User: Which surface of this GIY-YIG domain-containing protein does the minibinder cover?

Target: MHTRTKKSAPPVRWRVAVVELHGDLPRRHPDLANVKVSLTVKDPARIADHRDDLAPKRVFVDRKDAAKVRDSLIRRLRDRGYTVNGNLEVYSLYVIELESSAAPDHRGYLYVGQTAIDPALRVEQHRTGHWLRGKPAHSRTAHRLFVRRRPDMEPTRVYFSREEGMRAESRLRRRLEARGYRVEGGTERLNEI

Starting binder: MFKVKIYAIKNKGEGYYVIYGKFEETGDTFLEFFEDEKEFEKMFEDILELFKNYEIEIEYIDL

Predicted complex (target, then binder):
């Protein structure tokens, strides 16, 4: 393991993201969506339902500057009639390709899941058969039959409740099954990092 | 042996923490954000255990 301390070279940049929320949320104005305004270090272009028309394009080195812009933006959007929500957990979907020989009557074999952490970390937990604090943090099937992650099959949309994530996961599973795949996952509660 | 580079970023004055990592062989990245130092430390330890069979390069950044 190679380690060092470096105070002057942060690898991340702050942005202010605006994400449109879907579902049965109350609206202040019937014609205007519920939105979430959040600081992020992730590329907004990869966030599903990002409102590029509402979000500033500025990139910030200093989080405090980004926070000032976020707070000003929240106020302005609320003044226009938007319902602006606070912090919400963000869930992503991921797809893992499994050894197709285990599903010979299908187009292929997939595992679909949702996660509140970065999907690359979650997929790695499955790949390695990871155990977290004495409990399995992986699907046995996804571990034993792991081939690779399929980001090409993953929707870029993110979800702001576990319930929404579960519904989206189920929709993705059914869509992939309709394309001829055998699909695992969707209802297991497993440890995550 | 596979390699991963991890940035462990702390800004105690502003109350935020970031773990950013990159898999060397694929170029894939991951990023986790925290406002609680205990949650950051817990995830960082868990990430190091997850990558225990990797060559890990760590860069600590104190803002």
């Amino acid at each position: 393991m190679h380690t060092r301390t470096k105070k002057s070279a942060p690898p991340v940049r702050w942005r202010v993201a605006v994400v449109e929320l879907h579902g049965d949320l109350p609206r202040r104005h019937p014609d205007l969506a519920n939105v979430k305004v959040s600081l992020t270090v992730k590329d907004p272009a990869r966030i599903a339902d990002h409102r590029d028309d509402l979000a500033p394009k500025r990139v910030f080195v200093d989080r405090k500057d980004a926070a000032k812009v976020r707070d000003s933006l929240i106020r302005r959007l609320r003044d226009r009639g938007y319902t602006v929500n606070g912090n919400l957990e963000v869930y992503s979907l991921y797809v893992i390709e499994l050894e197709s020989s285990a599903a010979p009557d299908h187009r292929g074999y997939l595992y679909v899941g949702q996660t509140a952490i970065d999907p690359a970390l979650r997929v790695e937990q499955h790949r390695t058969g990871h155990w977290l604090r004495g409990k399995p943090a992986h699907s046995r099937t996804a571990h034993r039959l792991f081939v690779r992650r399929r980001p090409d099959m993953e929707p870029t949309r993110v979800y702001f409740s576990r319930e929404e994530g579960m519904r989206a996961e189920s929709r993705l599973r059914r869509r992939l099954e309709a394309r001829g795949y055998r699909v695992e996952g969707g209802t297991e509660r497993l440890n995550e990092i | 042996m596979f390699k991963v580079k991890i940035y462990a970023i702390k800004n105690k004055g502003e109350g935020y923490y970031v773990i950013y990592g990159k898999f060397e062989e694929t170029g894939d990245t991951f990023l986790e954000f925290f406002e609680d130092e205990k949650e950051f430390e817990k995830m960082f330890e868990d990430i190091l255990e997850l990558f225990k069979n990797y060559e890990i390069e760590i860069e600590y950044i104190d803002l």

Model: It covers the target helix bearing L121 and E124, the flanking loops with D118 and R133, and a patch around W14, V41 and R63. The binder's fourth strand also pairs with the target's N-terminal strand. All structures and outcomes here are computed predictions, not experimental measurements.

User: With the starting binder as the baseline, what do F30->Y, D46->E and E57->T do?

Model: The variant is predicted to bind far worse. Originally, binder F30 rests against target D118 and L121, binder D46 forms a salt bridge with target R133, and binder E57 touches target H2. An added hydroxyl or a longer acid may fit poorly, but there is no reliable new pose to check.

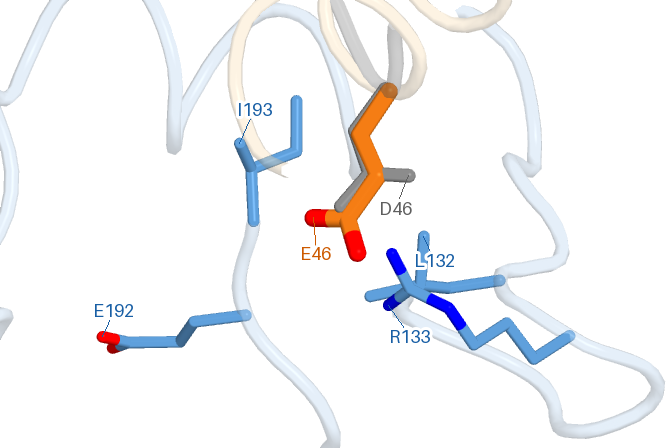
Binder D46->E, with the old side chain gray and the new one orange, beside target L132, R133, E192 and I193 in blue. Each close-up shows one of several predicted models, with close polar atoms joined by dashes; the text follows the consensus of the predictions, so the two can differ.

User: What about E32->D, L50->Y and Y60->R?

Model: Binding is far less likely, by the model, and the placement is uncertain. In the baseline, E32 hydrogen-bonds to the backbone of target D118, helix residue L50 nestles against target E124, Q125 and H130, and Y60 pairs with the target's strand. Aspartate may fall short, and tyrosine may crowd the leucine's site.

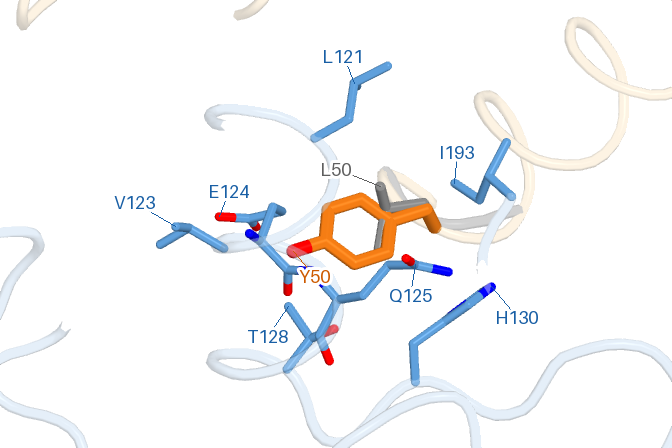
Binder L50->Y among target L121, E124, Q125 and H130.

User: And F51->N, Y60->Q and L63->F?

Model: This design is predicted to bind much worse, with no trustworthy pose. Binder F51 normally covers target L121 and E124, a job for which small, polar asparagine seems ill suited. However, binder Y60 also loses its ring near target T3, and peripheral L63 changes too, so the blame cannot be assigned.

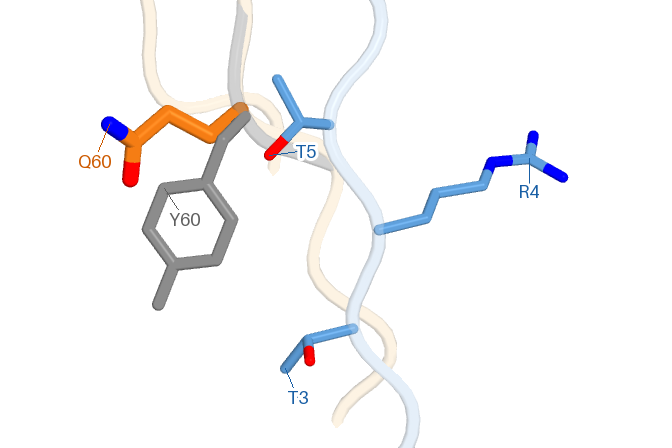
Binder Y60->Q beside target T3, R4 and T5.

User: How do L50->S and E59->P fare?

Model: By the model, they make binding far less likely. No dependable pose emerges, but serine plausibly gives up the leucine's packing against the target helix. Proline, lacking a backbone NH, could distort the binder's fourth strand where E59 meets target K6.

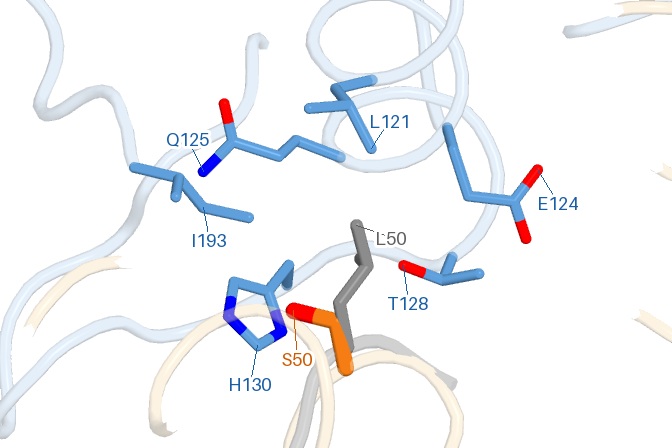
Binder L50->S near target E124, Q125, T128 and H130.

User: What happens with F30->W, K42->N and Y60->F?

Model: The binder is predicted to bind worse. W30 keeps the old ring's partners and adds target A120. N42 removes a positive charge near target R133 but now only grazes it. F60 loses the pairing with target R4 and K6, and binder I47 leaves target L121. These losses may outweigh the gains.

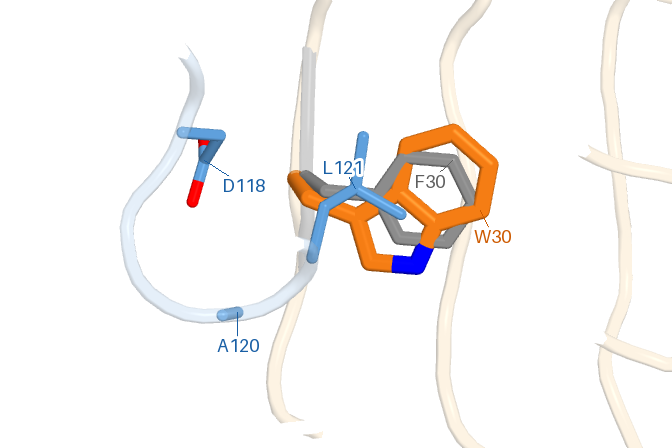
Binder F30->W with target D118, A120 and L121.

User: What comes of E32->G, I56->A and I61->Y?

Model: The result is less likely to bind, by the model. On the fourth strand, A56 gains a backbone hydrogen bond to target H2, and Y61 trades target A9 for K6, P10 and P11. But G32 gives up target I117, D118 and L121, while binder E35 and M43 lose target R63 and I193, respectively. New contacts, here and elsewhere, apparently fail to compensate.

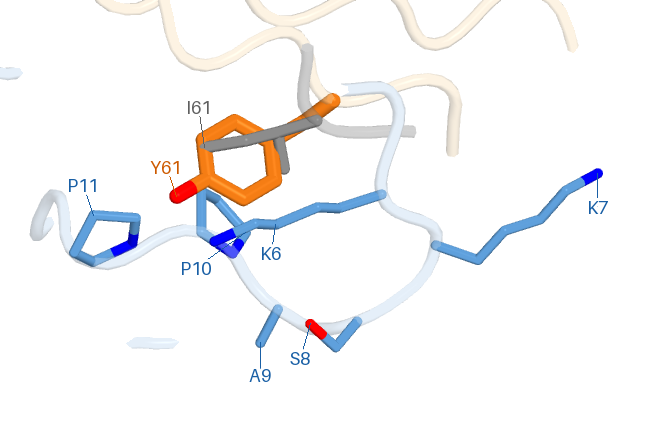
Binder I61->Y along target K6 through P11.

User: How about E14->D, L31->Y and D46->L?

Model: Predicted binding is far worse, and the pose is unresolved. Leucine cannot keep binder D46's salt bridge to target R133. Shortening E14 may strain its bridge to target K64, and tyrosine may be too bulky where L31 meets target V41.

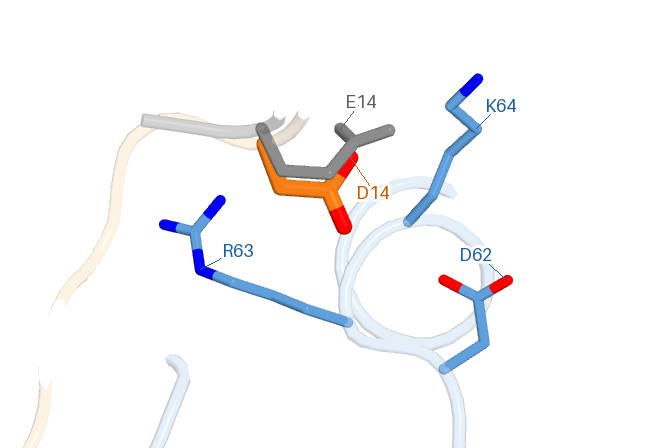
Binder E14->D near target D62, R63 and K64.

User: What does a step with E32->D, I47->M and D62->E give?

Model: It gives a design predicted to bind far worse, with no credible placement. The mutations look conservative, but binder E32 and I47 both lean on target L121, whereas binder D62 only brushes target K7. Aspartate at 32 again accompanies a large drop, hinting that reach matters, though it never changes alone.

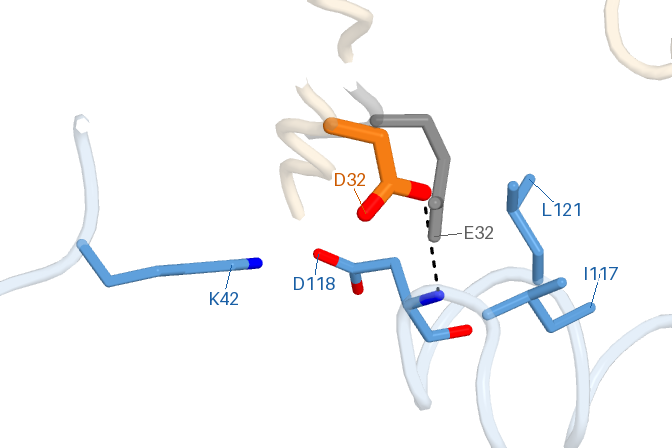
Binder E32->D beside target I117, D118 and L121.

User: And E14->Q with I58->V?

Model: This pair is predicted to bind better and becomes the baseline. Loop residue Q14 loses the salt bridge to target K64, V58 loses the backbone hydrogen bond to target R4, and neither finds a steady partner. Binder E49 also leaves target H130. The contacts do not explain the gain.

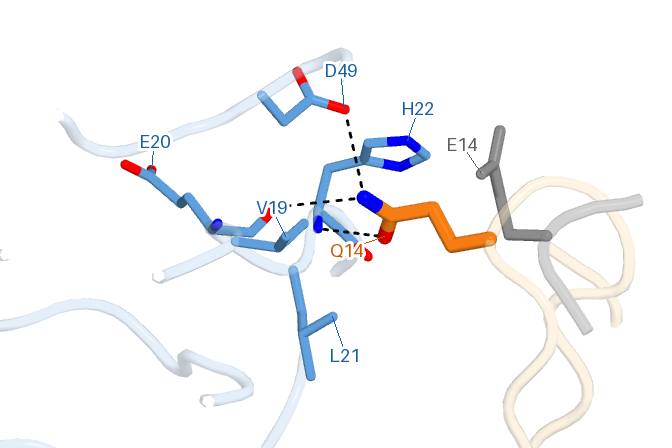
Binder E14->Q with target V19, E20, L21, H22 and D49.

User: What follows from I9->Y, T29->L and F51->R?

Model: The model finds binding far less likely and offers no firm pose. Binder I9 and T29 have little contact in this baseline, while F51 lies against target L121 and E124. Placing a charge against that leucine may be costly, though either strand mutation could also disturb the binder's fold.

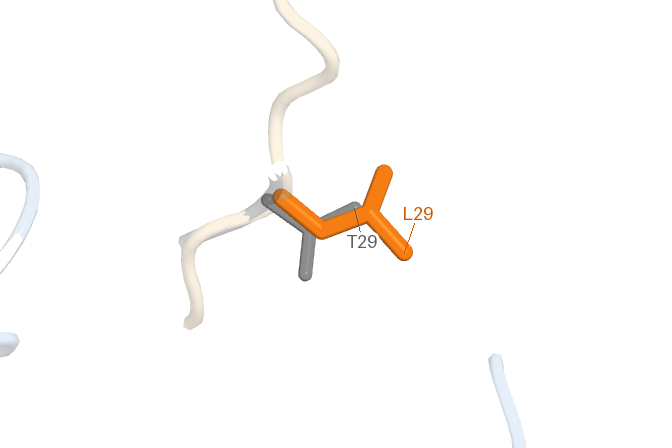
Binder T29->L, with no target residue near enough to draw.

User: What about Y20->V and F33->Q?

Model: Together they are predicted to bind much worse. Neither strand position holds a steady target contact in this baseline, and the variant cannot be placed reliably, so the cause is unclear. Removing these aromatic rings might weaken the binder's own packing.

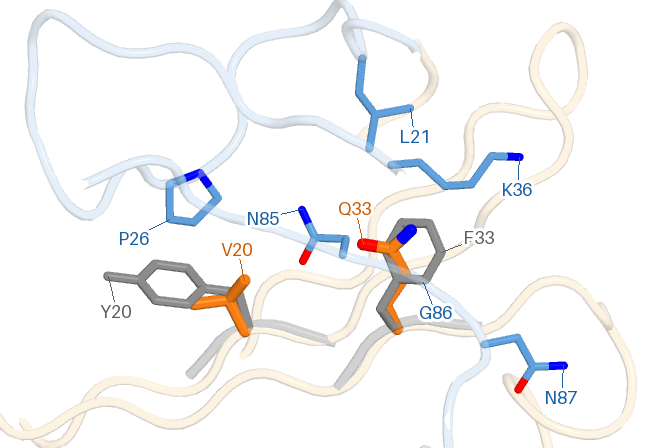
Binder F33->Q and Y20->V with target L21, P26, K36 and N85.

User: How does the binder respond to F2->R, D28->E and I61->V?

Model: It is more likely to bind, by the model, and these mutations join the baseline. On the third strand, E28 reaches target A120 and forms a salt bridge with target R149, where the shorter aspartate has no stable partner. V61 picks up target A9, and R2 settles against target R127 despite their like charges. Binder K42 stops packing against target R133. The new bridge is a plausible contributor, but it is not isolated.

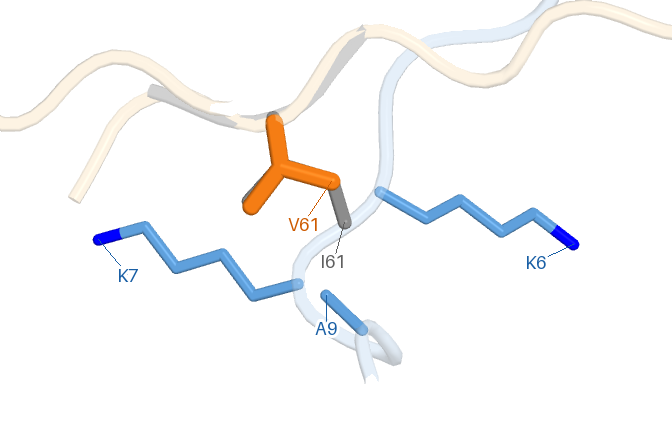
Binder I61->V near target K6, K7 and A9.

User: What do E28->A, M43->L and I56->Y do?

Model: Predicted binding becomes far worse. The pose shifts, with A28 losing target A120 and R149, L43 losing target I193, and Y56 losing target M1 and H2. Alanine cannot form the salt bridge, but any of these mutations could drive the shift.

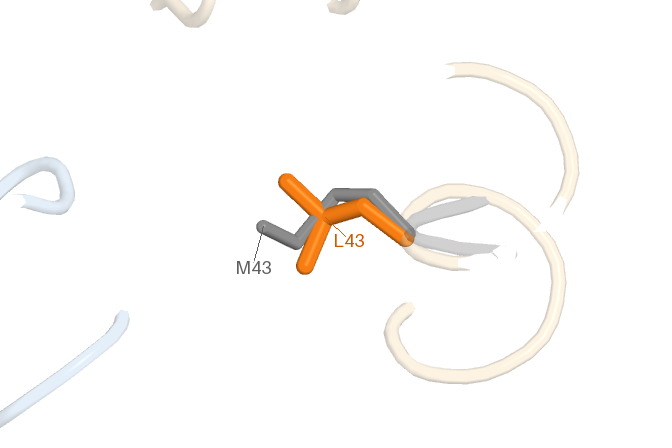
Binder M43->L, with no target residue within drawing range.

User: And E32->Q, F33->V and I47->V?

Model: This variant is predicted to bind better and is carried forward. Q32 keeps target I117 and the hydrogen bond to target D118's backbone, while releasing L121. Glutamine preserves glutamate's reach without its charge, which may suit the acidic neighbor. V33 retains target W14 and adds V41, V47 only skims target L121, and binder E35 gains packing against target R63. No single mutation can take the credit.

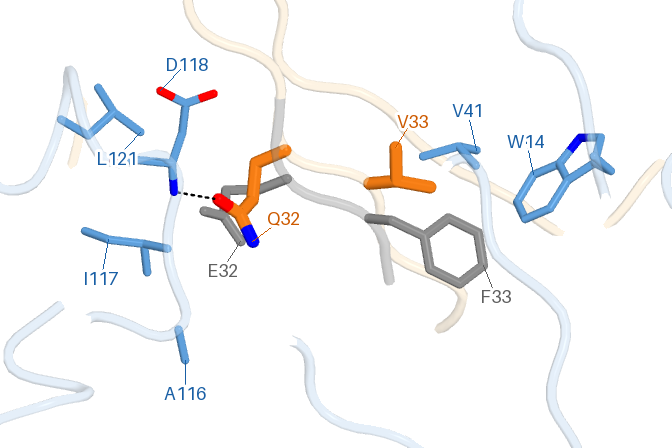
Binder E32->Q and F33->V among target W14, V41, I117 and D118.

User: What is the effect of E35->A, D46->G and F51->I?

Model: Binding is less likely, by the model, so the baseline stays. A35 and G46 lose the salt bridges to target R63 and R133, respectively, and I51 no longer holds target L121 and E124. Glycine may also loosen the binder's helix.

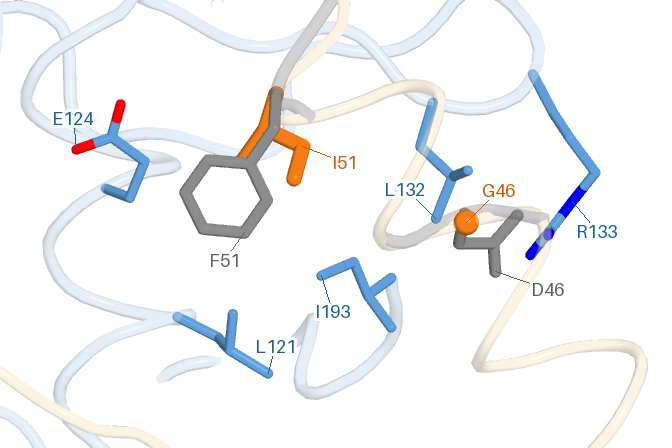
Binder D46->G and F51->I with target L121, E124, L132, R133 and I193.

User: Which design is best overall, and what does this target want?

Model: The best carries F2->R, E14->Q, D28->E, E32->Q, F33->V, I47->V, I58->V and I61->V. It is predicted to bind far better than the start, with a confidently modelled interface.

Final binder: MRKVKIYAIKNKGQGYYVIYGKFEETGETFLQVFEDEKEFEKMFEDVLELFKNYEIEVEYVDL

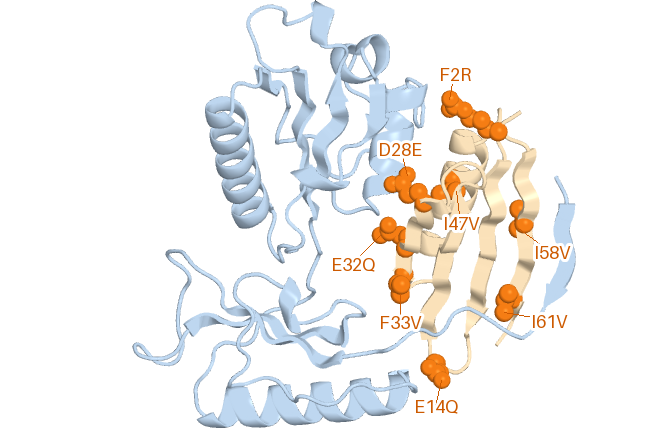
The whole final complex, with the target pale blue, the binder pale orange and side chains that differ from the start as orange spheres.

The predictions favor hydrophobic cover around target L121 and E124 from binder F30, L50 and F51, with M43 against target I193 and Y16 and V33 against target W14. They favor acids at binder 28, 35 and 46, facing target R149, R63 and R133, respectively, and a side chain of glutamine's length at 32 to hydrogen-bond with target D118's backbone. The fourth strand still pairs with the target's N-terminus, now through binder V58 and target H2.

Because the mutations come in groups, each preference is an inference. Still, the predictions argue against shortening binder residue 32, removing those acids, putting polar side chains at 50 or 51, or placing proline in the pairing strand.